Interface Mutations in a Minibinder Against an Aminoglycoside Phosphotransferase

The target is an aminoglycoside phosphotransferase from a Flavobacteriales bacterium.

Target sequence: MNKPQTLRSLIDAWFRKQGFRQLRFKGPTERITTHHMDHTLVYKLHNRPDHDTFYKEATGGSLIVFEVSTQDGAVRYDGYCPLLLFGIWERKLSFKADAGKLAPYRKEGFEMEQQFLALLERHSSGQT

Starting binder sequence: SDEEILRKIEALRVKVETDPAATIKELVEMANAIGPLVRETPDLEVARQFHNLKKKLMERAEQ

Here is the predicted structure of the unmutated complex.
Amino acid sequence: MNKPQTLRSLIDAWFRKQGFRQLRFKGPTERITTHHMDHTLVYKLHNRPDHDTFYKEATGGSLIVFEVSTQDGAVRYDGYCPLLLFGIWERKLSFKADAGKLAPYRKEGFEMEQQFLALLERHSSGQT
Amino acid sequence: SDEEILRKIEALRVKVETDPAATIKELVEMANAIGPLVRETPDLEVARQFHNLKKKLMERAEQ
Repeated sequence: MNKPQTLRSLIDAWFRKQGFRQLRFKGPTERITTHHMDHTLVYKLHNRPDHDTFYKEATGGSLIVFEVSTQDGAVRYDGYCPLLLFGIWERKLSFKADAGKLAPYRKEGFEMEQQFLALLERHSSGQT
Repeated sequence: SDEEILRKIEALRVKVETDPAATIKELVEMANAIGPLVRETPDLEVARQFHNLKKKLMERAEQ
């Protein structure tokens, strides 16, 4: 008799398949660097209590981030594309309302979130 | 409560769609206040509606 796939194992497998890494925090924040067209791009991510952080580099050196908790057998998450701490994006951000969360509006991040949310919704439906 | 979070999401979605004077910075700051609440709930409808809101913000920011 097969054991039911745990929700956490499903999520870990999905992130791995999509090429995400899990961030290990040594303090309240960590810096992630990417490179695009001879520029070093730096992002600062915050450690969120009871959540694990998954990240992936995307087009243009952008970063897709998911902060996920599987406590109590359910999923709590937020998905976003962070703004740059340093690099090309800080200059472009001065043209737009430069909130620390403008990055969640990137198409690649929204497409990944759509897939992740659909995965969760399918799992929830299969359990009822 | 999840109902209060959904009301906040709906109110902001309406503002994004109907208030041309609101700046992207203002709208994103309002969404950033909701994100921590969404991060802490397991209700997938809340997560779906917040995802839809972020999509509307992206569409407006690209105009």

All structures and binding outcomes described here are computational predictions, and none has been measured.

The first round introduces V28Y, T41E, P42Q and K54S into the starting binder and yields a far poorer predicted binder, with no reliable bound arrangement. Originally, binder K54 forms salt bridges with target D78 and E113, hydrogen bonds to the G79 backbone and rests on F110, while binder P42 lies against target A74 and R76. Serine lacks lysine's reach and charge, a plausible cost, although the four mutations cannot be separated.

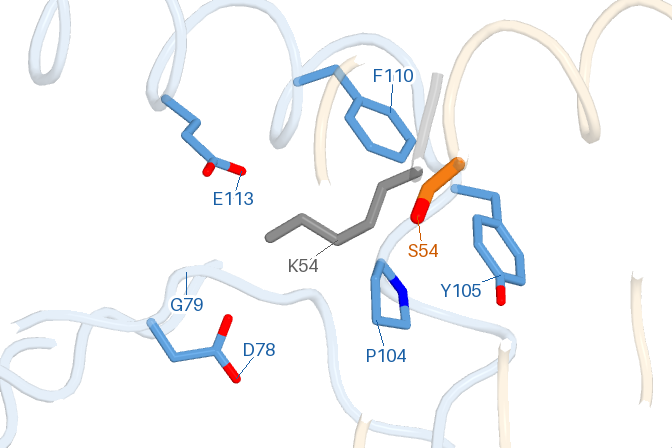
K54S overlaid on the earlier pose near target D78, F110 and E113, with the old side chain gray, the new one orange and target residues blue. Throughout, dashed lines are the polar contacts of just the one model drawn; the text goes by what most predictions agree on, which may be fewer bonds.

Round two combines E40Y, P42D, A47F and K54F, and predicted binding is much weaker. In the starting design, binder E40 makes a backbone hydrogen bond with target R76, and binder A47 sits against target Y77. The variant cannot be placed with confidence, so its contacts are unknown. Both rounds replace the binder's loop proline and K54, suggesting that at least one of them matters.

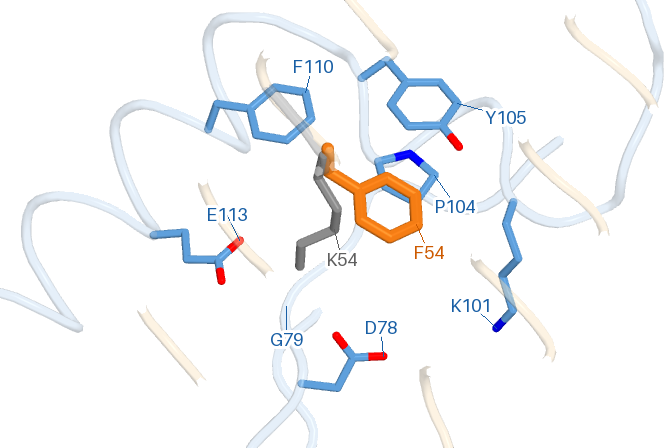
K54F overlaid on the earlier pose, with target D78, F110 and E113.

In round three, G35Y alone is predicted to boost binding. Glycine at this position in the binder's second helix only grazes target D78, whereas tyrosine leans on it and adds a hydrogen bond. That interaction may explain the gain, though the binder also shifts and its R39 stops packing against D78. This variant becomes the running best.

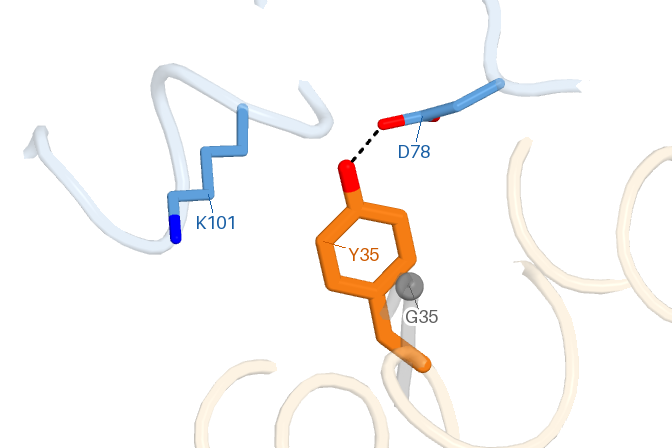
G35Y with target D78 and K101.

Round four adds R39Q and R48W to the binder, which then ranks far worse and has no dependable pose. In the running best, binder R39 pairs with target E67 and D78, while binder R48 pairs with target E121 and lies across L117. Neither replacement is charged, so the loss of salt bridges to these acidic residues is a likely cause.

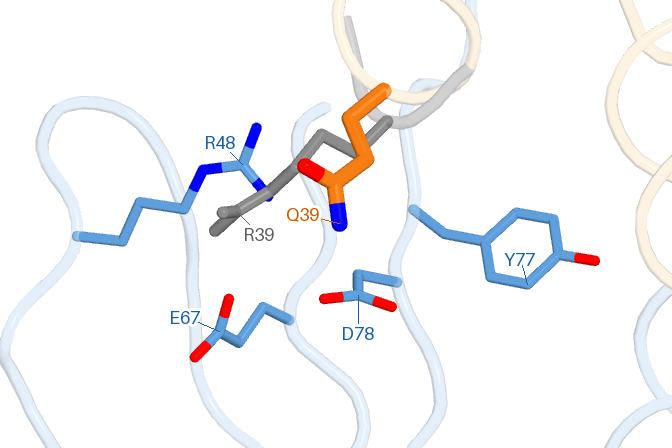
R39Q superimposed on the earlier pose, with target R48, E67, Y77 and D78.

The fifth round brings Y35G, E45K, A47K and A61E, giving a better predicted binder. Restoring glycine gives up the tyrosine's contacts with target D78. On the binder's third helix, however, K47 keeps alanine's contact with target Y77 and adds a hydrogen bond to its backbone, and E61 forms a salt bridge with target R106. Binder K45 finds no lasting partner. As the pose adjusts, binder R39 regains its packing against target D78 and binder H51 hydrogen bonds to target Q114. No single mutation can be credited, and all four are carried forward.

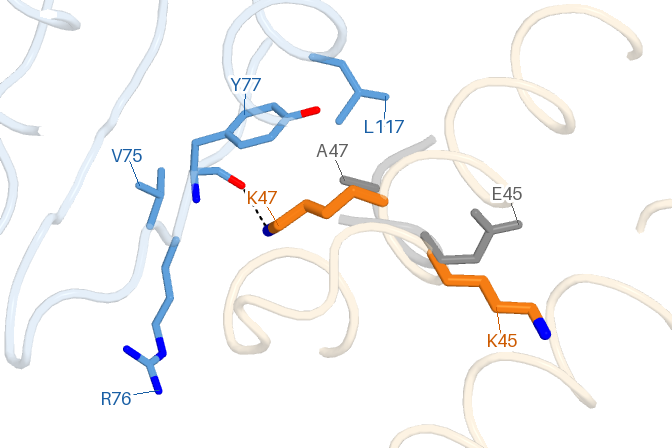
A47K and E45K with target V75, R76, Y77 and L117.

L57T and E61L, in round six, are predicted to diminish binding. Leucine at binder position 61 cannot keep the salt bridge to target R106, although binder M58 settles against that arginine as the pose moves. Position 57 has no persistent target contact before or after. The lost charge pair may contribute, but so may threonine's poorer fit to a helix.

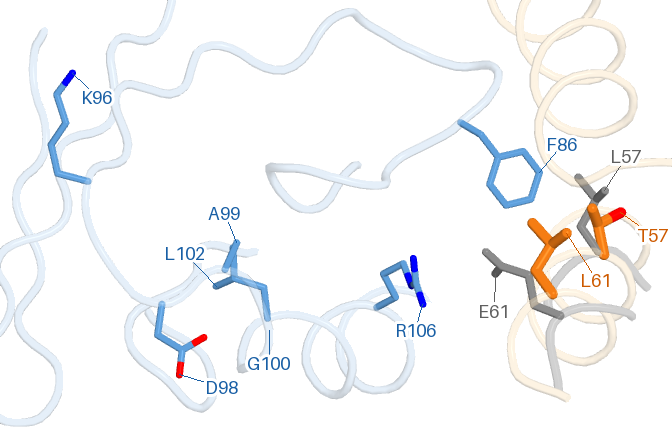
E61L and L57T with target residues including K96, L102 and R106.

Round seven makes the single mutation R39F, which is predicted to be deleterious. Phenylalanine lies against target R48, Y77 and D78 and removes a close approach of two positive charges, yet binder K47 loses its hydrogen bond to the target Y77 backbone. Aromatic packing appears to be a poor substitute for arginine beside the acidic D78.

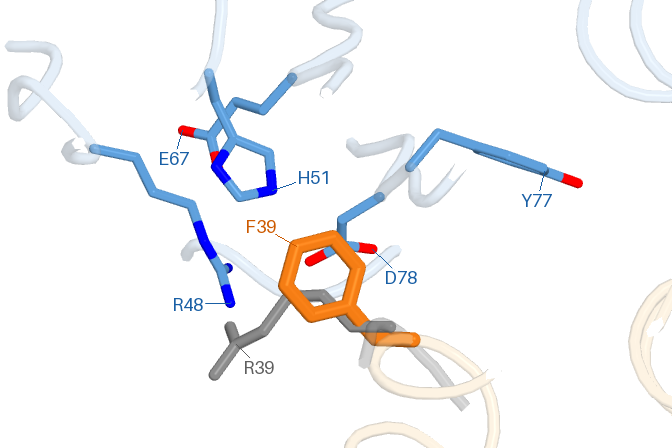
R39F with target R48, H51, E67, Y77 and D78.

With N32I and K47M in round eight, predicted binding is weaker. Binder M47 still meets target Y77 and also reaches L117, but it cannot donate lysine's hydrogen bond to the Y77 backbone. Binder position 32 loses only glancing contact with target L93 and K96. The missing hydrogen bond seems the likelier cause, though it is not isolated.

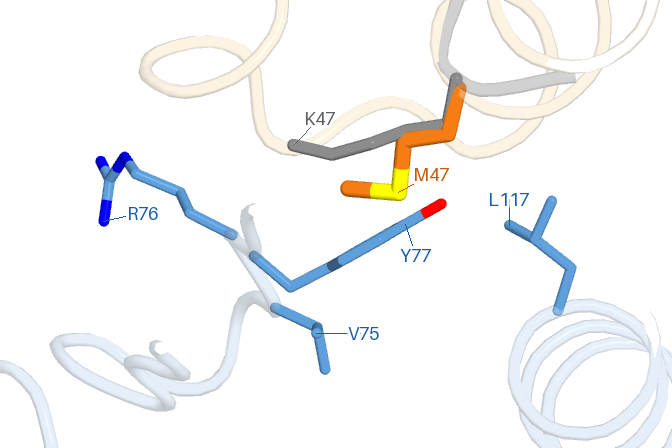
K47M with target V75, R76, Y77 and L117.

Round nine tests N32Y by itself, and the mutation is predicted to be neutral. The asparagine's faint contacts with target L93 and K96 disappear at no evident cost, which adds to the suspicion that K47M drives the preceding result. The design from round five remains the running best.

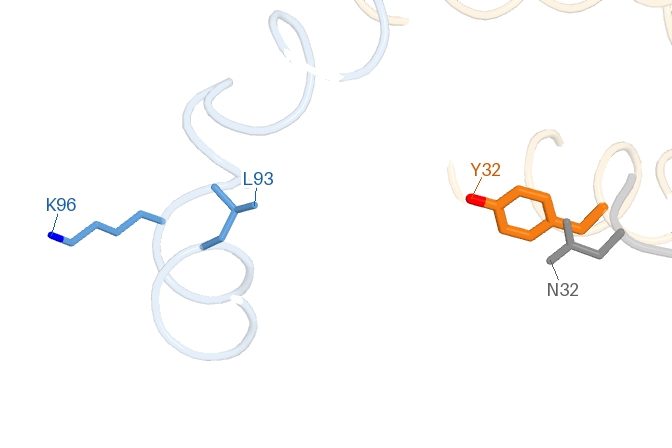
N32Y with target L93 and K96.

In round ten, the binder carrying L44I and R48E ranks far worse. Binder L44 rests on target L120 and E121, whereas isoleucine retains only L120. Glutamate at binder position 48 still touches target L117, but loses the hydrogen bond to Q114 and puts a negative charge beside E121, formerly a salt bridge partner. Binder H51 also loses its bond to Q114. Charge repulsion probably compounds the reduced packing.

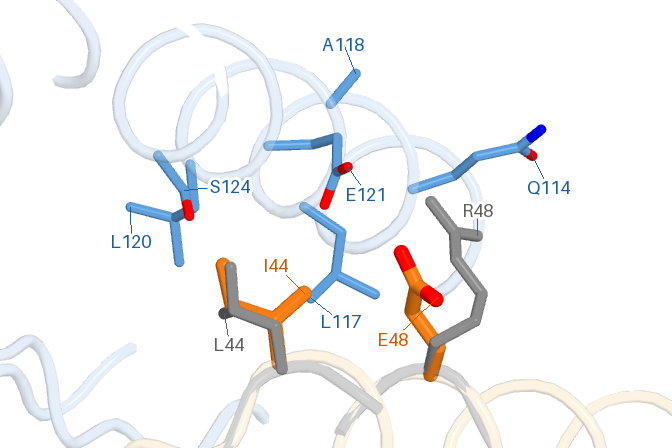
L44I and R48E with target Q114, L117, L120 and E121.

Round eleven pairs A22I with P36E and is predicted to be beneficial. Neither binder position, one in a loop and the other in the second helix, engages the target consistently before or after, so contacts do not explain the gain. Removing a proline might steady the helix, but this is conjecture. Both mutations enter the running best.

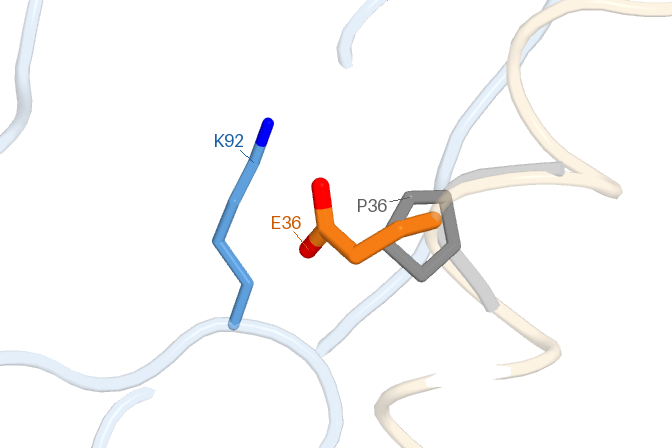
P36E with target K92.

E10D, A11E, P20K and M30K follow in round twelve and leave predicted binding about the same. These positions, in the binder's first two helices and the loop between them, make no sustained target contact in either design. That fits the neutral result, even though the pose moves. The mutations are not retained.

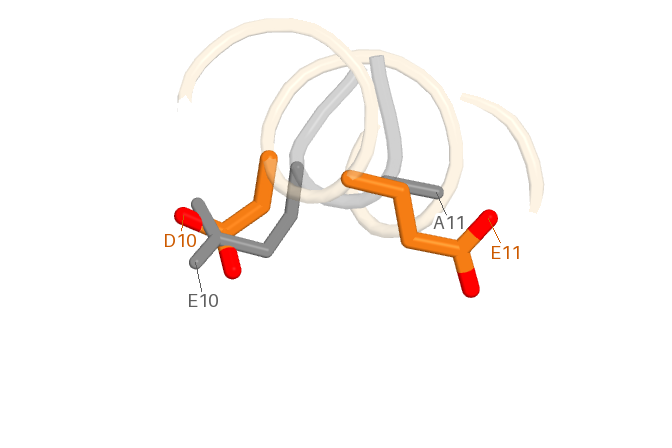
E10D and A11E, with no target residue near enough to be drawn.

Round thirteen, with R13K and V28I, ranks about level with the running best, which is kept. Both mutations are conservative, preserving a positive charge in the binder's first helix and a branched hydrophobic group in its second. Neither the old nor the new side chains hold a contact with the target.

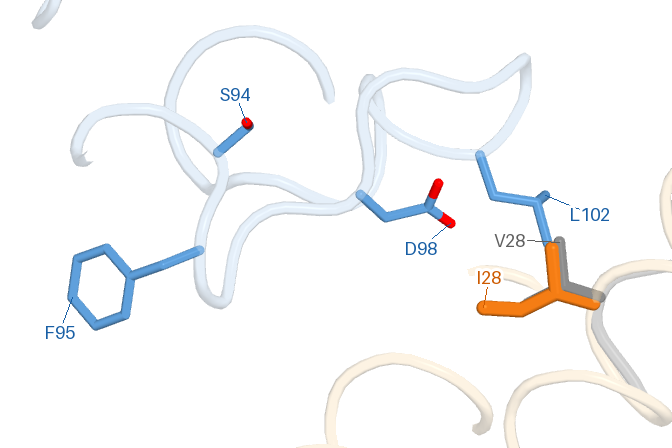
V28I with target S94, F95, D98 and L102.

In round fourteen, E40Q, T41S, K47M and M58K are predicted to diminish binding greatly. Binder Q40 keeps the backbone hydrogen bond with target R76 but loses glutamate's salt bridge to target R48. Binder M47 again trades the bond to the target Y77 backbone for contact with L117, while binder position 41 stays marginal. In the shifted pose, binder K58 keeps target F110 but exchanges K107 for packing and a backbone hydrogen bond at Y105. The new contacts apparently fail to make up for those lost.

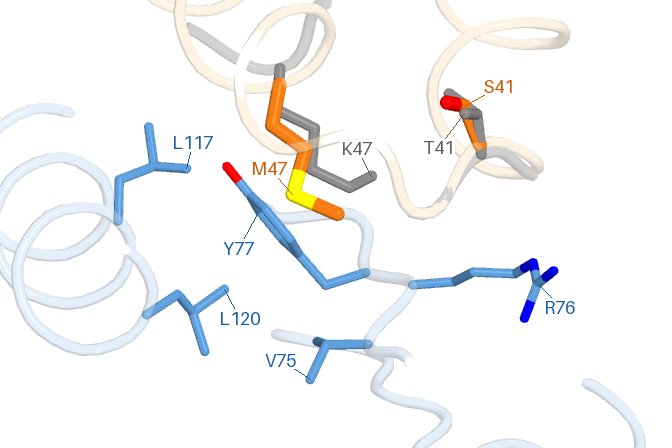
K47M and T41S with target V75, R76, Y77 and L117.

Round fifteen introduces V28G, G35R, L44F and F50Q, producing a far poorer predicted binder whose placement is uncertain. Of the four binder residues replaced, only L44 has steady target contacts, with L120 and E121. Phenylalanine may be too bulky there, and losing hydrophobic side chains at positions 28 and 50 could also loosen the binder's own fold.

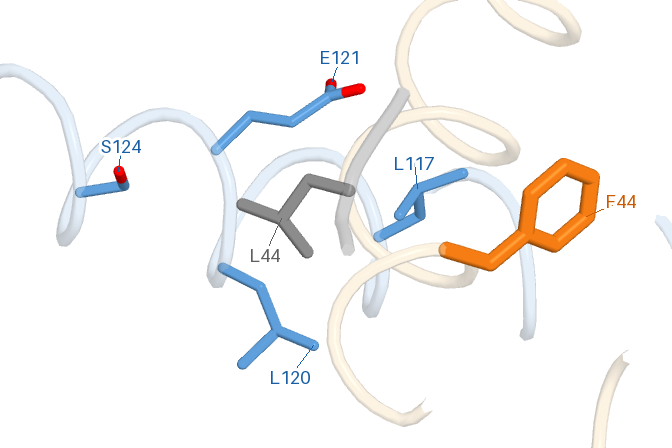
L44F laid over the earlier pose, with target L117, L120, E121 and S124.

The sixteenth round combines V28L, R39K, K55R and E61L, and the variant ranks worse. Binder K39 stays against target R48 and D78 but lacks arginine's salt bridge to D78, suggesting that charge alone is insufficient here. Binder L61 forfeits the pairing with target R106, and binder R48 loses its hydrogen bond to target Q114 as the pose shifts. Binder position 55 touches target F110 with either side chain, and position 28 remains unengaged. Any of the lost polar contacts could contribute.

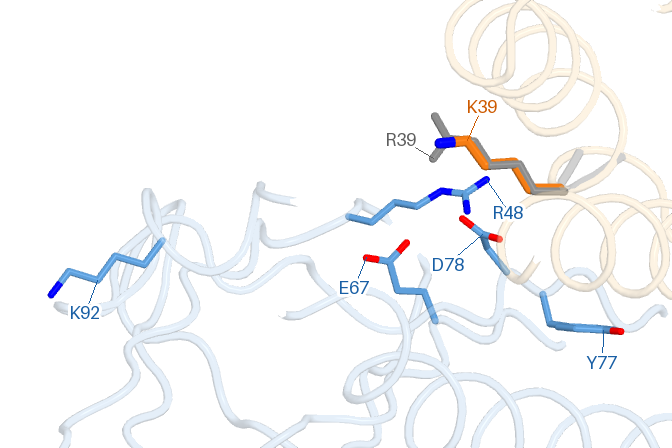
R39K with target R48, E67, Y77 and D78.

E29K and E61A, in round seventeen, are together predicted to be neutral and are not carried forward. Binder position 29 has no regular target partner, but alanine at 61 removes the salt bridge to target R106. Unless E29K compensates, that bridge appears dispensable. The weaker results with E61L may therefore reflect the accompanying mutations or leucine itself.

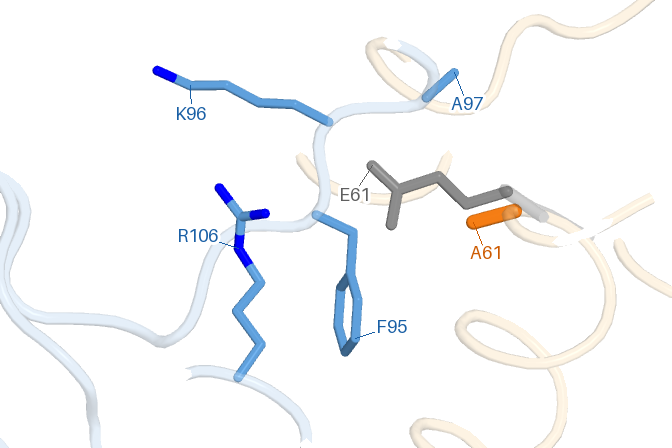
E61A with target F95, K96, A97 and R106.

Round eighteen applies E40Q and L44P, and predicted binding is much weaker. Binder Q40 again loses the salt bridge to target R48 while keeping the backbone bond with R76. In the altered pose, binder P44 leaves target L120 and only brushes E121. Proline may also distort the third helix, but the two mutations are not separated.

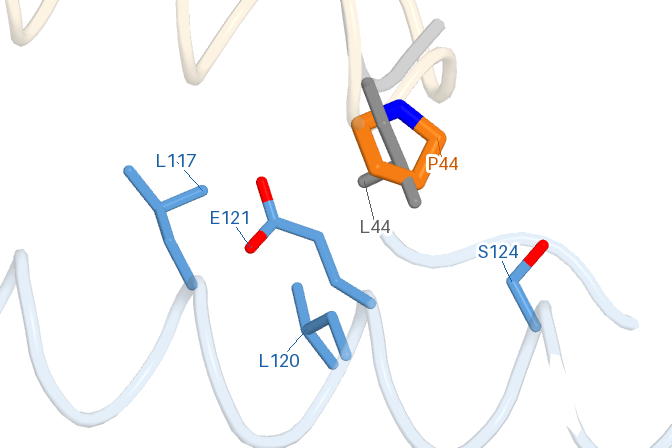
L44P with target L117, L120, E121 and S124.

The best design overall is the one from round eleven, which carries A22I, P36E, E45K, A47K and A61E. It is a far better predicted binder than the starting design, and its interface is modelled with confidence.

Final binder sequence: SDEEILRKIEALRVKVETDPAITIKELVEMANAIGELVRETPDLKVKRQFHNLKKKLMEREEQ

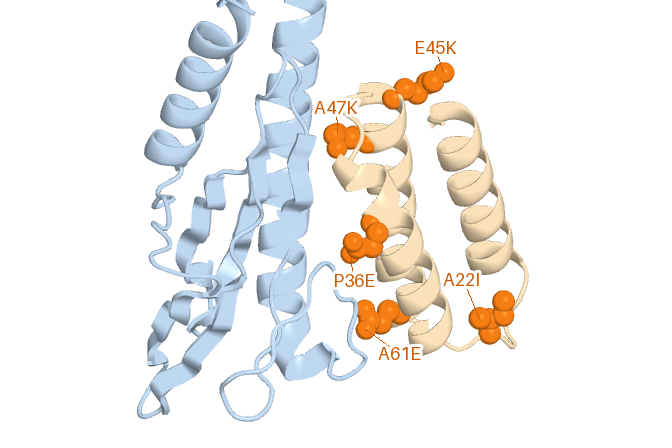
The final complex, with the target pale blue, the binder pale orange and side chains that differ from the start as orange spheres.

The predictions favor a binder that lays its third helix along target F110, L117 and L120 and matches the charges around them. They prefer leucine at binder position 44, against target L120, and arginine at binder position 48, reaching target Q114 and E121. Lysine suits position 47, where it bonds to the target Y77 backbone, and position 54, where it pairs with target E113. Beside the target's strands, they favor binder R39 facing target D78, binder E40 facing target R48, and binder P42 against target A74 and R76. Binder H51, K55 and M58 cover target F110, although H51 is never varied. Most of these preferences are inferred from combined mutations.

The predictions disfavor removing or reversing the binder's charges at 39, 40, 47, 48 and 54, even where the replacement adds hydrophobic contact, and every variant that replaces L44 ranks far worse. The salt bridge from binder E61 appears optional, and tyrosine at 35 is predicted to help in one background without being required. Many positions away from the interface tolerate change, but caution is warranted in stripping hydrophobic side chains that may support the binder's fold.